# Antibody Fv variants against an ArsR family regulator

The target is an ArsR family transcriptional regulator from Thermodesulfobacteriota.

Target sequence: MDKFLKQTKALADGNRLRIIAALLRQPELCVCQITELLGLSTATVSRHISVIQNAGLVTSRKDSRWVYYRLADDFPGRLRQWLEEELMYSREMEKDKLTLKFILSMSVEELCSKRGR

Starting Fv, with heavy (HC) and light (LC) chains each numbered sequentially: VH: QVQLVQSGAEVKKPGASVKVSCKASGYTSTYAAINWMRQAPGQGLEWMGWIIVLFGRATYADKFQGRVTFTLDTSISTAYMELSRLRSDDTAVYYCAREEYPRPEDVYWGQGTLVTVSS VL: DVVMTQSPLSLPVTLGQPASISCRSSQSYLSSDFNLVVHWYLQKPGQSPQLLIYLDSDRASGVPDRFSGSGSGTDFTLKISRVEAEDVGVYYCMQELQNPNTFGQGTKLEIK

Backbone model:
Amino acid sequence: MDKFLKQTKALADGNRLRIIAALLRQPELCVCQITELLGLSTATVSRHISVIQNAGLVTSRKDSRWVYYRLADDFPGRLRQWLEEELMYSREMEKDKLTLKFILSMSVEELCSKRGR
Amino acid sequence: QVQLVQSGAEVKKPGASVKVSCKASGYTSTYAAINWMRQAPGQGLEWMGWIIVLFGRATYADKFQGRVTFTLDTSISTAYMELSRLRSDDTAVYYCAREEYPRPEDVYWGQGTLVTVSS
Amino acid sequence: DVVMTQSPLSLPVTLGQPASISCRSSQSYLSSDFNLVVHWYLQKPGQSPQLLIYLDSDRASGVPDRFSGSGSGTDFTLKISRVEAEDVGVYYCMQELQNPNTFGQGTKLEIK
Repeated sequence: MDKFLKQTKALADGNRLRIIAALLRQPELCVCQITELLGLSTATVSRHISVIQNAGLVTSRKDSRWVYYRLADDFPGRLRQWLEEELMYSREMEKDKLTLKFILSMSVEELCSKRGR
Repeated sequence: QVQLVQSGAEVKKPGASVKVSCKASGYTSTYAAINWMRQAPGQGLEWMGWIIVLFGRATYADKFQGRVTFTLDTSISTAYMELSRLRSDDTAVYYCAREEYPRPEDVYWGQGTLVTVSS
Repeated sequence: DVVMTQSPLSLPVTLGQPASISCRSSQSYLSSDFNLVVHWYLQKPGQSPQLLIYLDSDRASGVPDRFSGSGSGTDFTLKISRVEAEDVGVYYCMQELQNPNTFGQGTKLEIK
């Protein structure tokens, strides 16, 4: 009950659903890429990622200077399937596909180094 | 309202290079890409690649890799496409198109630039 | 490259009658849950292309509601409920998710 409630509460936000949808389409994303996708402040994006991570829905790895996020290996299979079915037809998520293609055309080094400007 | 104005028509000999300009006016977002397409006489549209405005990073379609270069001069809001080692089958109208994110409906096209390659 | 195949390539239509243009992709994207994004353009004689439909089905600003788009997977359709004289030109579908972006061959719509 408590774990399931924590997971469903973590998904009860449009921006957190956008993060999950992006990670369904890409194996990993850097925090800078997620920030560019959402168009929110770094602090706001970090809080959203922390909520998802604390629910056990994403994990991170560090590669030298950058932190990458991915869906957790133990992401509940029925929950993942439901999200895939619901997010496939969302028009906001369709716009995110194009924005993500744009973001992925830039290297992580370019994007993450230039954001601090 | 964004407007894109391209440089005028050019006639080139095989083996030469051509540089087409695309100047933007009006309000523009830094979150944009300039696409380059061409259209040979009586033919359809062909995507050549794009350049990311914020970082000046270009991506080229494989067919044009090594022959085409995209550049920006942000001080005058102008994008450039240079195509080298021209062949007769490079004769086409060349278009720039500005895409703005996250609004895919905001796509602006230049008027086209005819490039004729003949001996 | 994703090949976009349009049908028909030539479309003579009587004023006021409906028109339908199909566009088929050679493949869907890598993931079964990941649809291609298809846009529709009209190139009127002597003009640059103009966006009609984006994201498969959404009309661009100023596009009349007699234009509609639909489709998913590999099959996409542009419909005009009642053709008007101003609709003459060449219609292109384009996919914008897999590099390189690719256009269909074009469908020339003419009033007969």

All structures and binding changes described here are computed predictions, not laboratory measurements.

## HC A33->Y

With HC A33->Y in place, the target is predicted to be engaged less well than by the baseline, here the starting Fv. The alanine in CDR-H1 rests against target F102. The tyrosine variant yields no reliable pose, so its contacts are unknown, but a large ring plausibly cannot fit where a methyl group already reaches the target. Alanine stays.

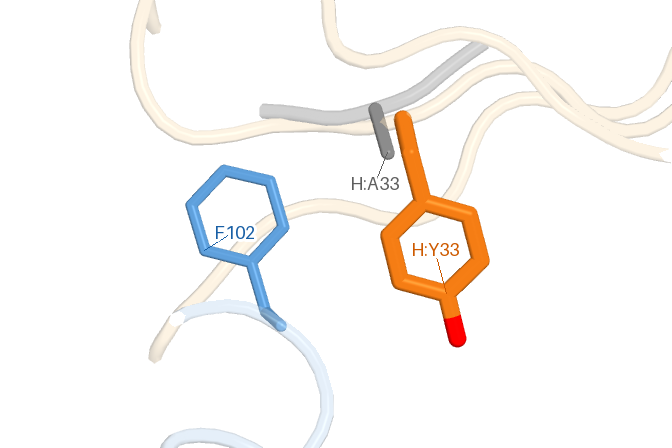
HC A33->Y beside target F102, with the old side chain gray, the new one orange and the target blue. Throughout, dashed lines are the polar contacts of just the one model drawn; the text follows the consensus of the predictions, so the two can differ.

## LC Y54->D

Against the target, the LC Y54->D variant is predicted to perform worse than the baseline. This framework tyrosine has no consistent target contact, and the aspartate variant cannot be placed with confidence, so contacts do not explain the loss. The ring may support neighboring binding loops, and it is retained.

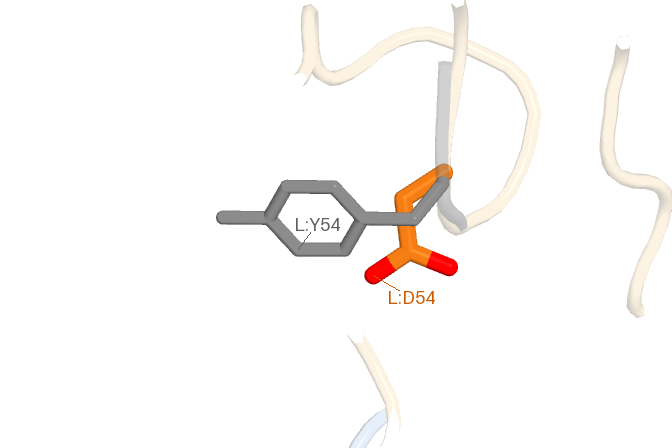
LC Y54->D, with no target residue near enough to be drawn.

## LC N101->D

Under LC N101->D, modelled binding is worse. The asparagine in CDR-L3 hydrogen-bonds to target K101. Aspartate might seem a natural partner for lysine, yet no trustworthy pose emerges. It may be costly to bury a charge here or to lose the amide's hydrogen-bond donor. The baseline is unchanged.

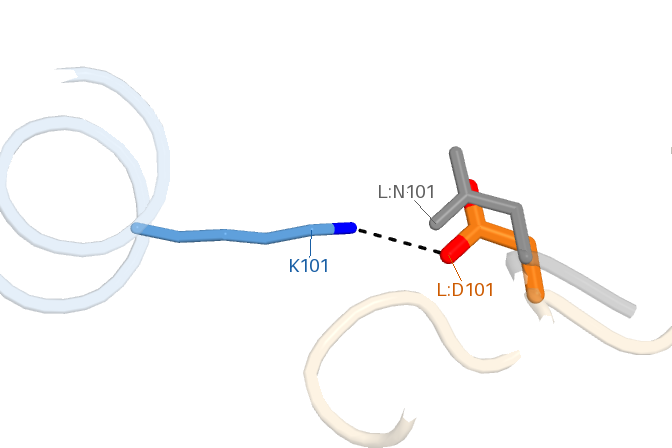
LC N101->D beside target K101.

## HC F55->V

Grafting HC F55->V onto the baseline greatly improves its predicted grip on the target. The phenylalanine in CDR-H2 lies against target M106, L111 and K114. Valine keeps M106 and K114 and trades L111 for E110. Farther away, LC N35 gains hydrogen bonds to target E94 and the backbone of M88, while LC L97 loses contact with target K97.

A compact hydrophobic side chain probably sits more easily against this target helix, and the light-chain changes suggest that the whole Fv settles differently. This variant becomes the baseline.

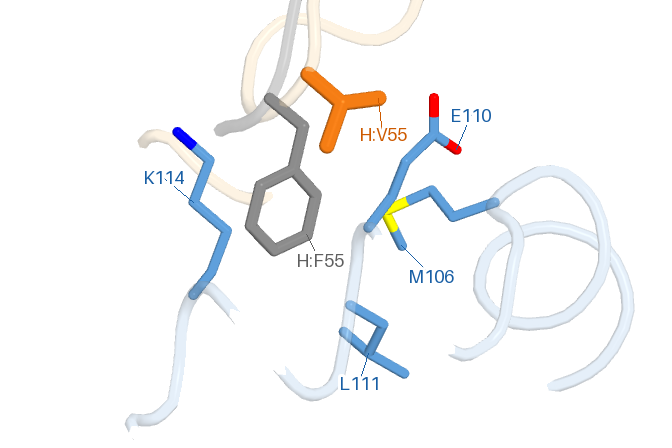
HC F55->V among target M106, E110, L111 and K114.

## HC Y31->R + HC Y101->F

The HC Y31->R + HC Y101->F substitutions enhance predicted affinity. In CDR-H1, Y31 hydrogen-bonds to target E36 and leans on E36 and F102. Arginine replaces these contacts with a salt bridge to E36 and a hydrogen bond to its backbone. In CDR-H3, phenylalanine preserves the tyrosine's packing against target L98, T99 and F102.

Elsewhere, HC L54 reaches target R115 and LC L97 regains target K97, while LC F34 leaves target R25 and LC N35 loses its recently gained hydrogen bonds. Charge pairing with E36 is a plausible source of the gain, though neither mutation is tested alone. Both are carried forward.

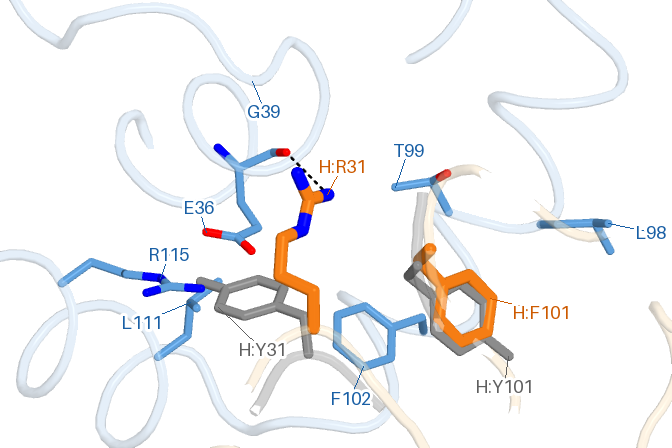
HC Y31->R + HC Y101->F, with target residues including E36, L98, T99 and F102.

## LC D33->L

With LC D33->L in place, the Fv is expected to engage the target better than the baseline does. The aspartate in CDR-L1 only grazes target R25. Leucine nestles against target L24, R25 and E84, and its backbone hydrogen-bonds to R25, although LC N35 loses contact with target Y89. The site seems to reward nonpolar surface, which can cover both a leucine and the aliphatic stems of charged residues. The mutation joins the baseline.

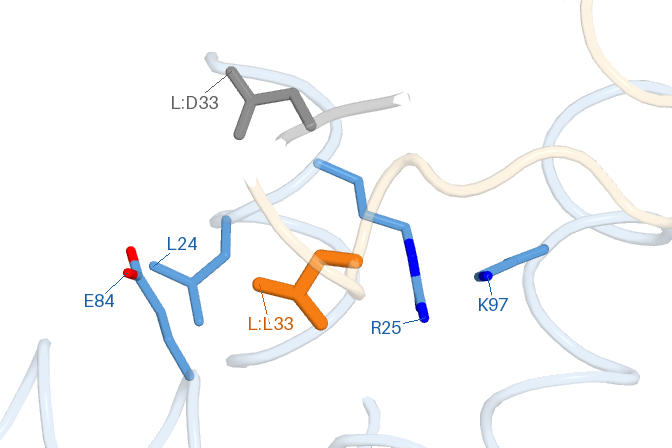
LC D33->L near target L24, R25, E84 and K97, with the old binder laid onto the new pose.

## HC I52->W + HC L54->G

The HC I52->W + HC L54->G variant is predicted to perform far worse than the baseline. In CDR-H2, I52 touches target F102, S105 and M106, and L54 lies along target K114 and R115. Tryptophan keeps F102 and M106 and hydrogen-bonds to target E36, while glycine scarcely reaches K114. Despite some new contacts nearby, HC R31 loses its salt bridge to E36, and HC V55 loses target E110.

The indole may disturb the E36 pairing, and glycine removes packing and may loosen the loop. These effects cannot be separated, and neither mutation is kept.

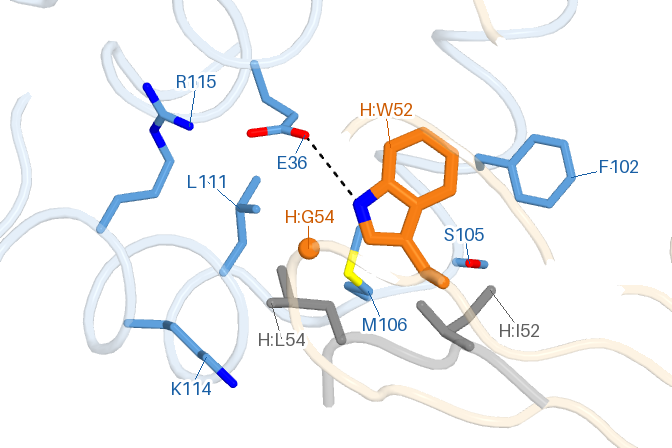
HC I52->W + HC L54->G, with target residues including E36, F102, M106, K114 and R115.

## HC I52->V

Under HC I52->V, computed binding is essentially unaffected. Valine gives up target S105 but still meets F102 and M106, and LC L97 picks up target K101. A slightly shorter branched side chain apparently suffices for this hydrophobic patch. The baseline keeps isoleucine.

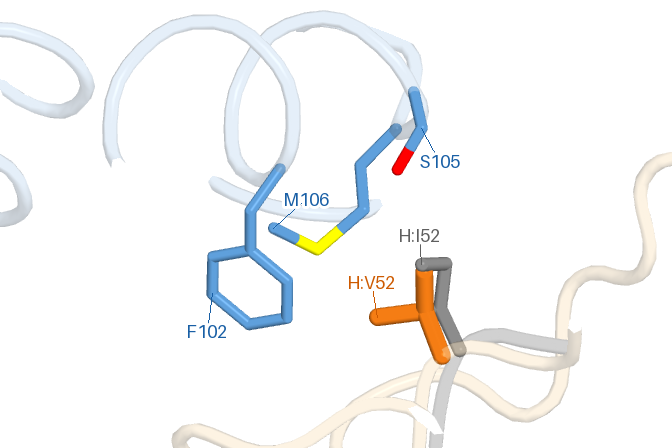
HC I52->V beside target F102, S105 and M106.

## LC L55->Y + LC D58->Q

Grafting LC L55->Y + LC D58->Q onto the baseline sharply loosens its modelled grip. In CDR-L2, L55 rests on target E94 and K95, and D58 forms a salt bridge with target R91. Tyrosine adds contact with target L98 and hydrogen bonds to the backbone of E94 and K95, but glutamine only brushes R91. HC P104 also loses target K95, and HC L54 loses target R115.

The missing charge pair, a bulky ring against the helix, or both could outweigh the new hydrogen bonds. Both mutations are dropped.

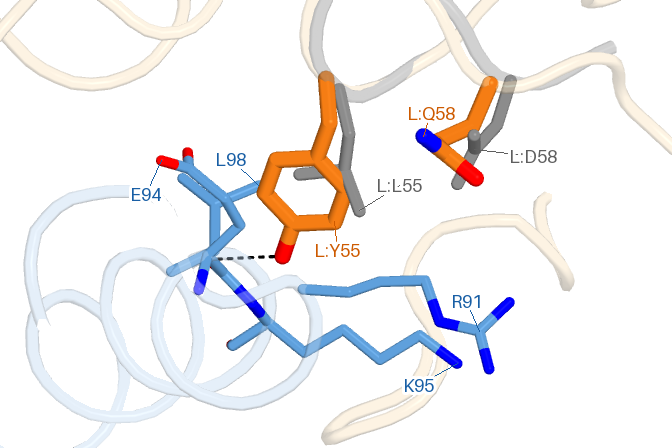
LC L55->Y + LC D58->Q beside target R91, E94, K95 and L98.

## HC T30->D + HC F101->Y

The HC T30->D + HC F101->Y substitutions raise predicted affinity. T30 in CDR-H1 makes only glancing contact with target F102 and R115, whereas aspartate forms a salt bridge with R115. The restored tyrosine keeps target T99 and F102 and exchanges L98 for packing and a hydrogen bond with E36. HC A33 and HC E99 now touch target F102 as HC I52 leaves it, and HC L54 gains target M106.

Both new side chains find polar partners, and the aspartate may also offset repulsion between HC R31 and target R115. The credit belongs to the pair, which enters the baseline.

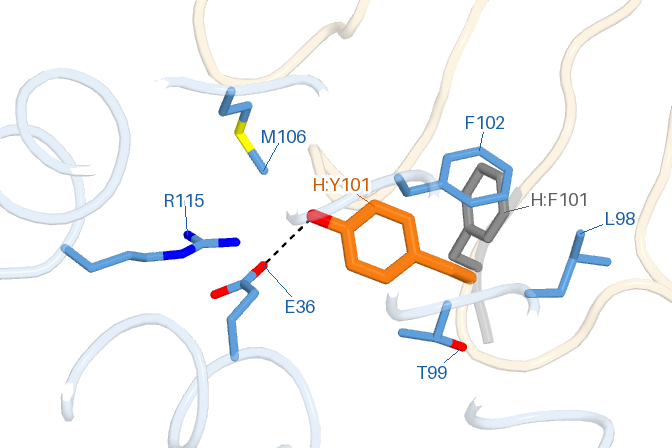
HC F101->Y, with target E36, L98, T99, F102, M106 and R115.

## HC L54->N + HC R57->H

With HC L54->N + HC R57->H in place, predicted engagement is worse than the baseline's. Asparagine exchanges the leucine's packing against target M106, K114 and R115 for a hydrogen bond to E36. Histidine replaces the arginine's salt bridge to target E110 with hydrogen bonds to E110 and the backbone of S105, and touches both residues and M106.

The salt bridges from HC D30 to target R115 and from HC R31 to target E36 also disappear. The added hydrogen bonds and packing seem a poor trade for the charge pairs and the leucine's coverage. Neither mutation is adopted.

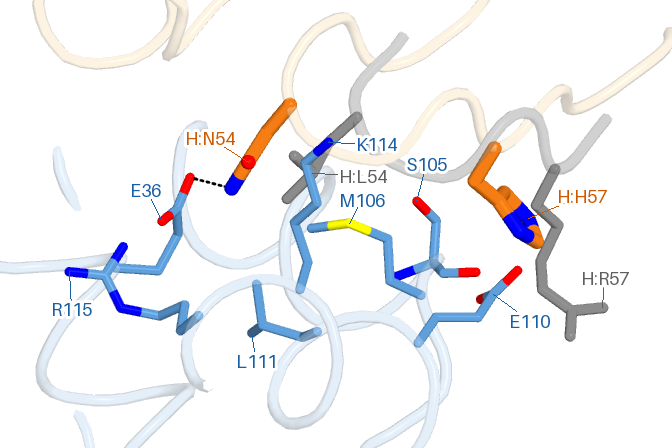
HC L54->N + HC R57->H, with target residues including E36, S105, M106, E110 and R115.

## HC P102->S + LC L55->W

Against the target, the HC P102->S + LC L55->W variant is expected to perform far worse than the baseline. The CDR-H3 proline only skims target K95 and T99, and serine makes no lasting contact. Tryptophan covers target E94, K95 and L98 as leucine does, and its backbone hydrogen-bonds to target R91. Other backbone hydrogen bonds appear, but packing is lost between HC W50 and target K101, HC Y101 and target E36, and HC P104 and target K95.

Proline may hold CDR-H3 in shape, or the large ring may displace that loop. The earlier variant with an aromatic at LC 55 also loses the P104 contact, which fits the second reading without proving it. The baseline stands.

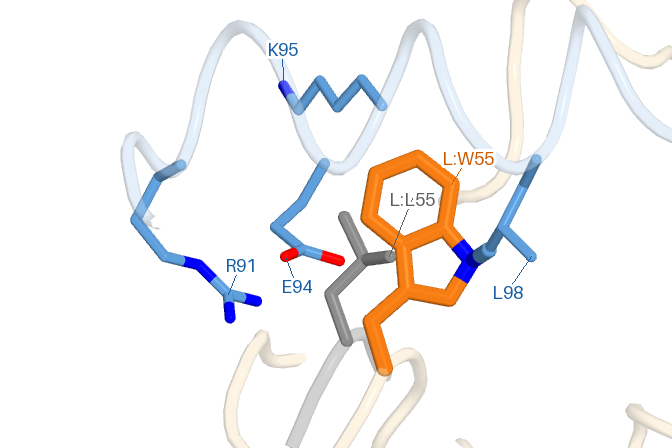
LC L55->W beside target R91, E94, K95 and L98.

## HC Y101->W

The HC Y101->W substitution is about neutral for predicted affinity. Like tyrosine, tryptophan hydrogen-bonds to target E36 and lies against T99 and F102, while its remaining packing moves from E36 to M106. Either aromatic hydrogen-bond donor appears to serve. Tyrosine remains in the baseline.

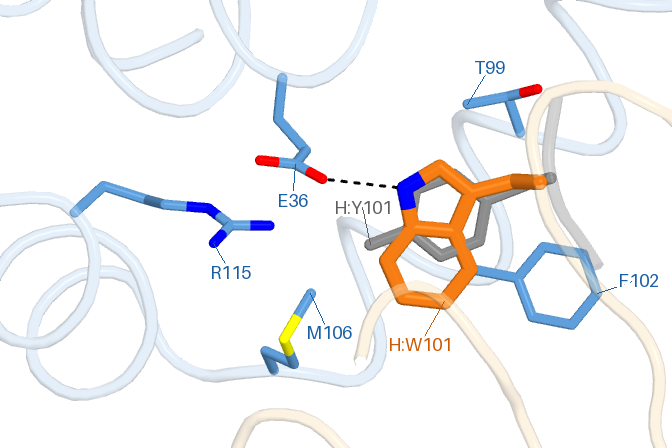
HC Y101->W among target E36, T99, F102, M106 and R115.

## LC F34->D

Grafting LC F34->D onto the baseline leaves its predicted grip about the same. The phenylalanine in CDR-L1 leans on target R25, whereas aspartate finds no stable partner. The salt bridge from HC E105 to target K95 is also lost, so both contacts may be dispensable. The mutation is not carried forward.

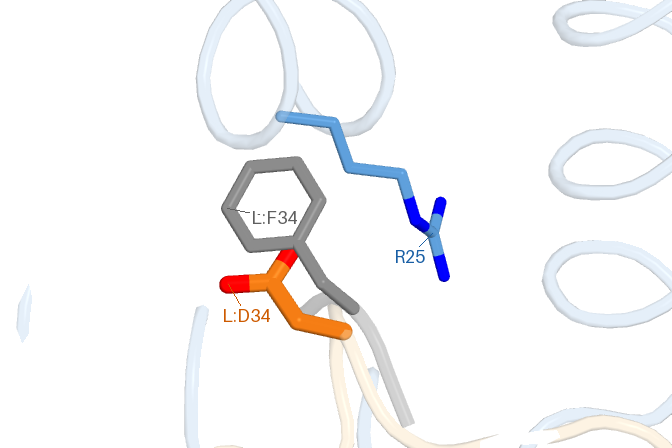
LC F34->D beside target R25.

## HC T30->D + HC Y31->R + HC F55->V + LC D33->L

The best design carries these four mutations, with HC 101 back at its starting tyrosine. It is predicted to bind far better than the starting Fv, and its interface is modelled with confidence.

Final sequence: VH: QVQLVQSGAEVKKPGASVKVSCKASGYTSDRAAINWMRQAPGQGLEWMGWIIVLVGRATYADKFQGRVTFTLDTSISTAYMELSRLRSDDTAVYYCAREEYPRPEDVYWGQGTLVTVSS VL: DVVMTQSPLSLPVTLGQPASISCRSSQSYLSSLFNLVVHWYLQKPGQSPQLLIYLDSDRASGVPDRFSGSGSGTDFTLKISRVEAEDVGVYYCMQELQNPNTFGQGTKLEIK

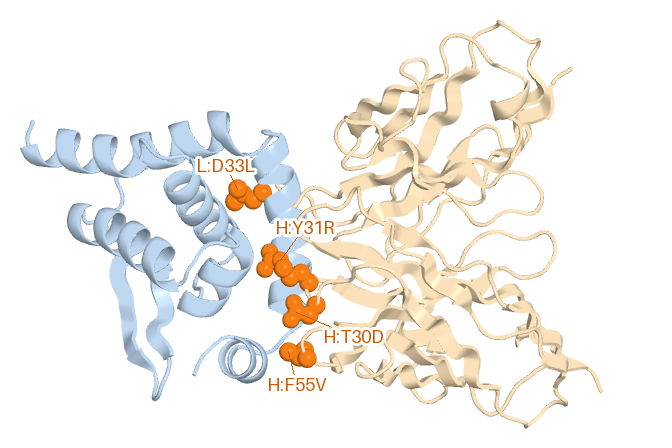
The final complex, with the target pale blue, the binder pale orange and side chains that differ from the start as orange spheres.

The predictions favor a hydrophobic center over target L98, F102 and M106, bordered by complementary charges. In and around that center, they prefer a small residue at HC 33, isoleucine or valine at HC 52, and tyrosine or tryptophan at HC 101, where either can hydrogen-bond to target E36. The clearest preferences, each from a single mutation, are valine over phenylalanine at HC 55 and leucine over aspartate at LC 33.

At the border, the favored design pairs HC D30 with target R115, HC R31 with target E36, HC R57 with target E110, and LC D58 with target R91. It also keeps leucines at HC 54 and LC 55 and proline at HC 102. Support for all of these comes from paired mutations, so their individual weights are uncertain.

The predictions disfavor aspartate in place of LC Y54 or LC N101, even though the latter faces a lysine. They also argue against large rings at HC 33 and HC 55, and possibly at HC 52 and LC 55. Variants that trade the border salt bridges for extra hydrogen bonds are consistently predicted to bind worse.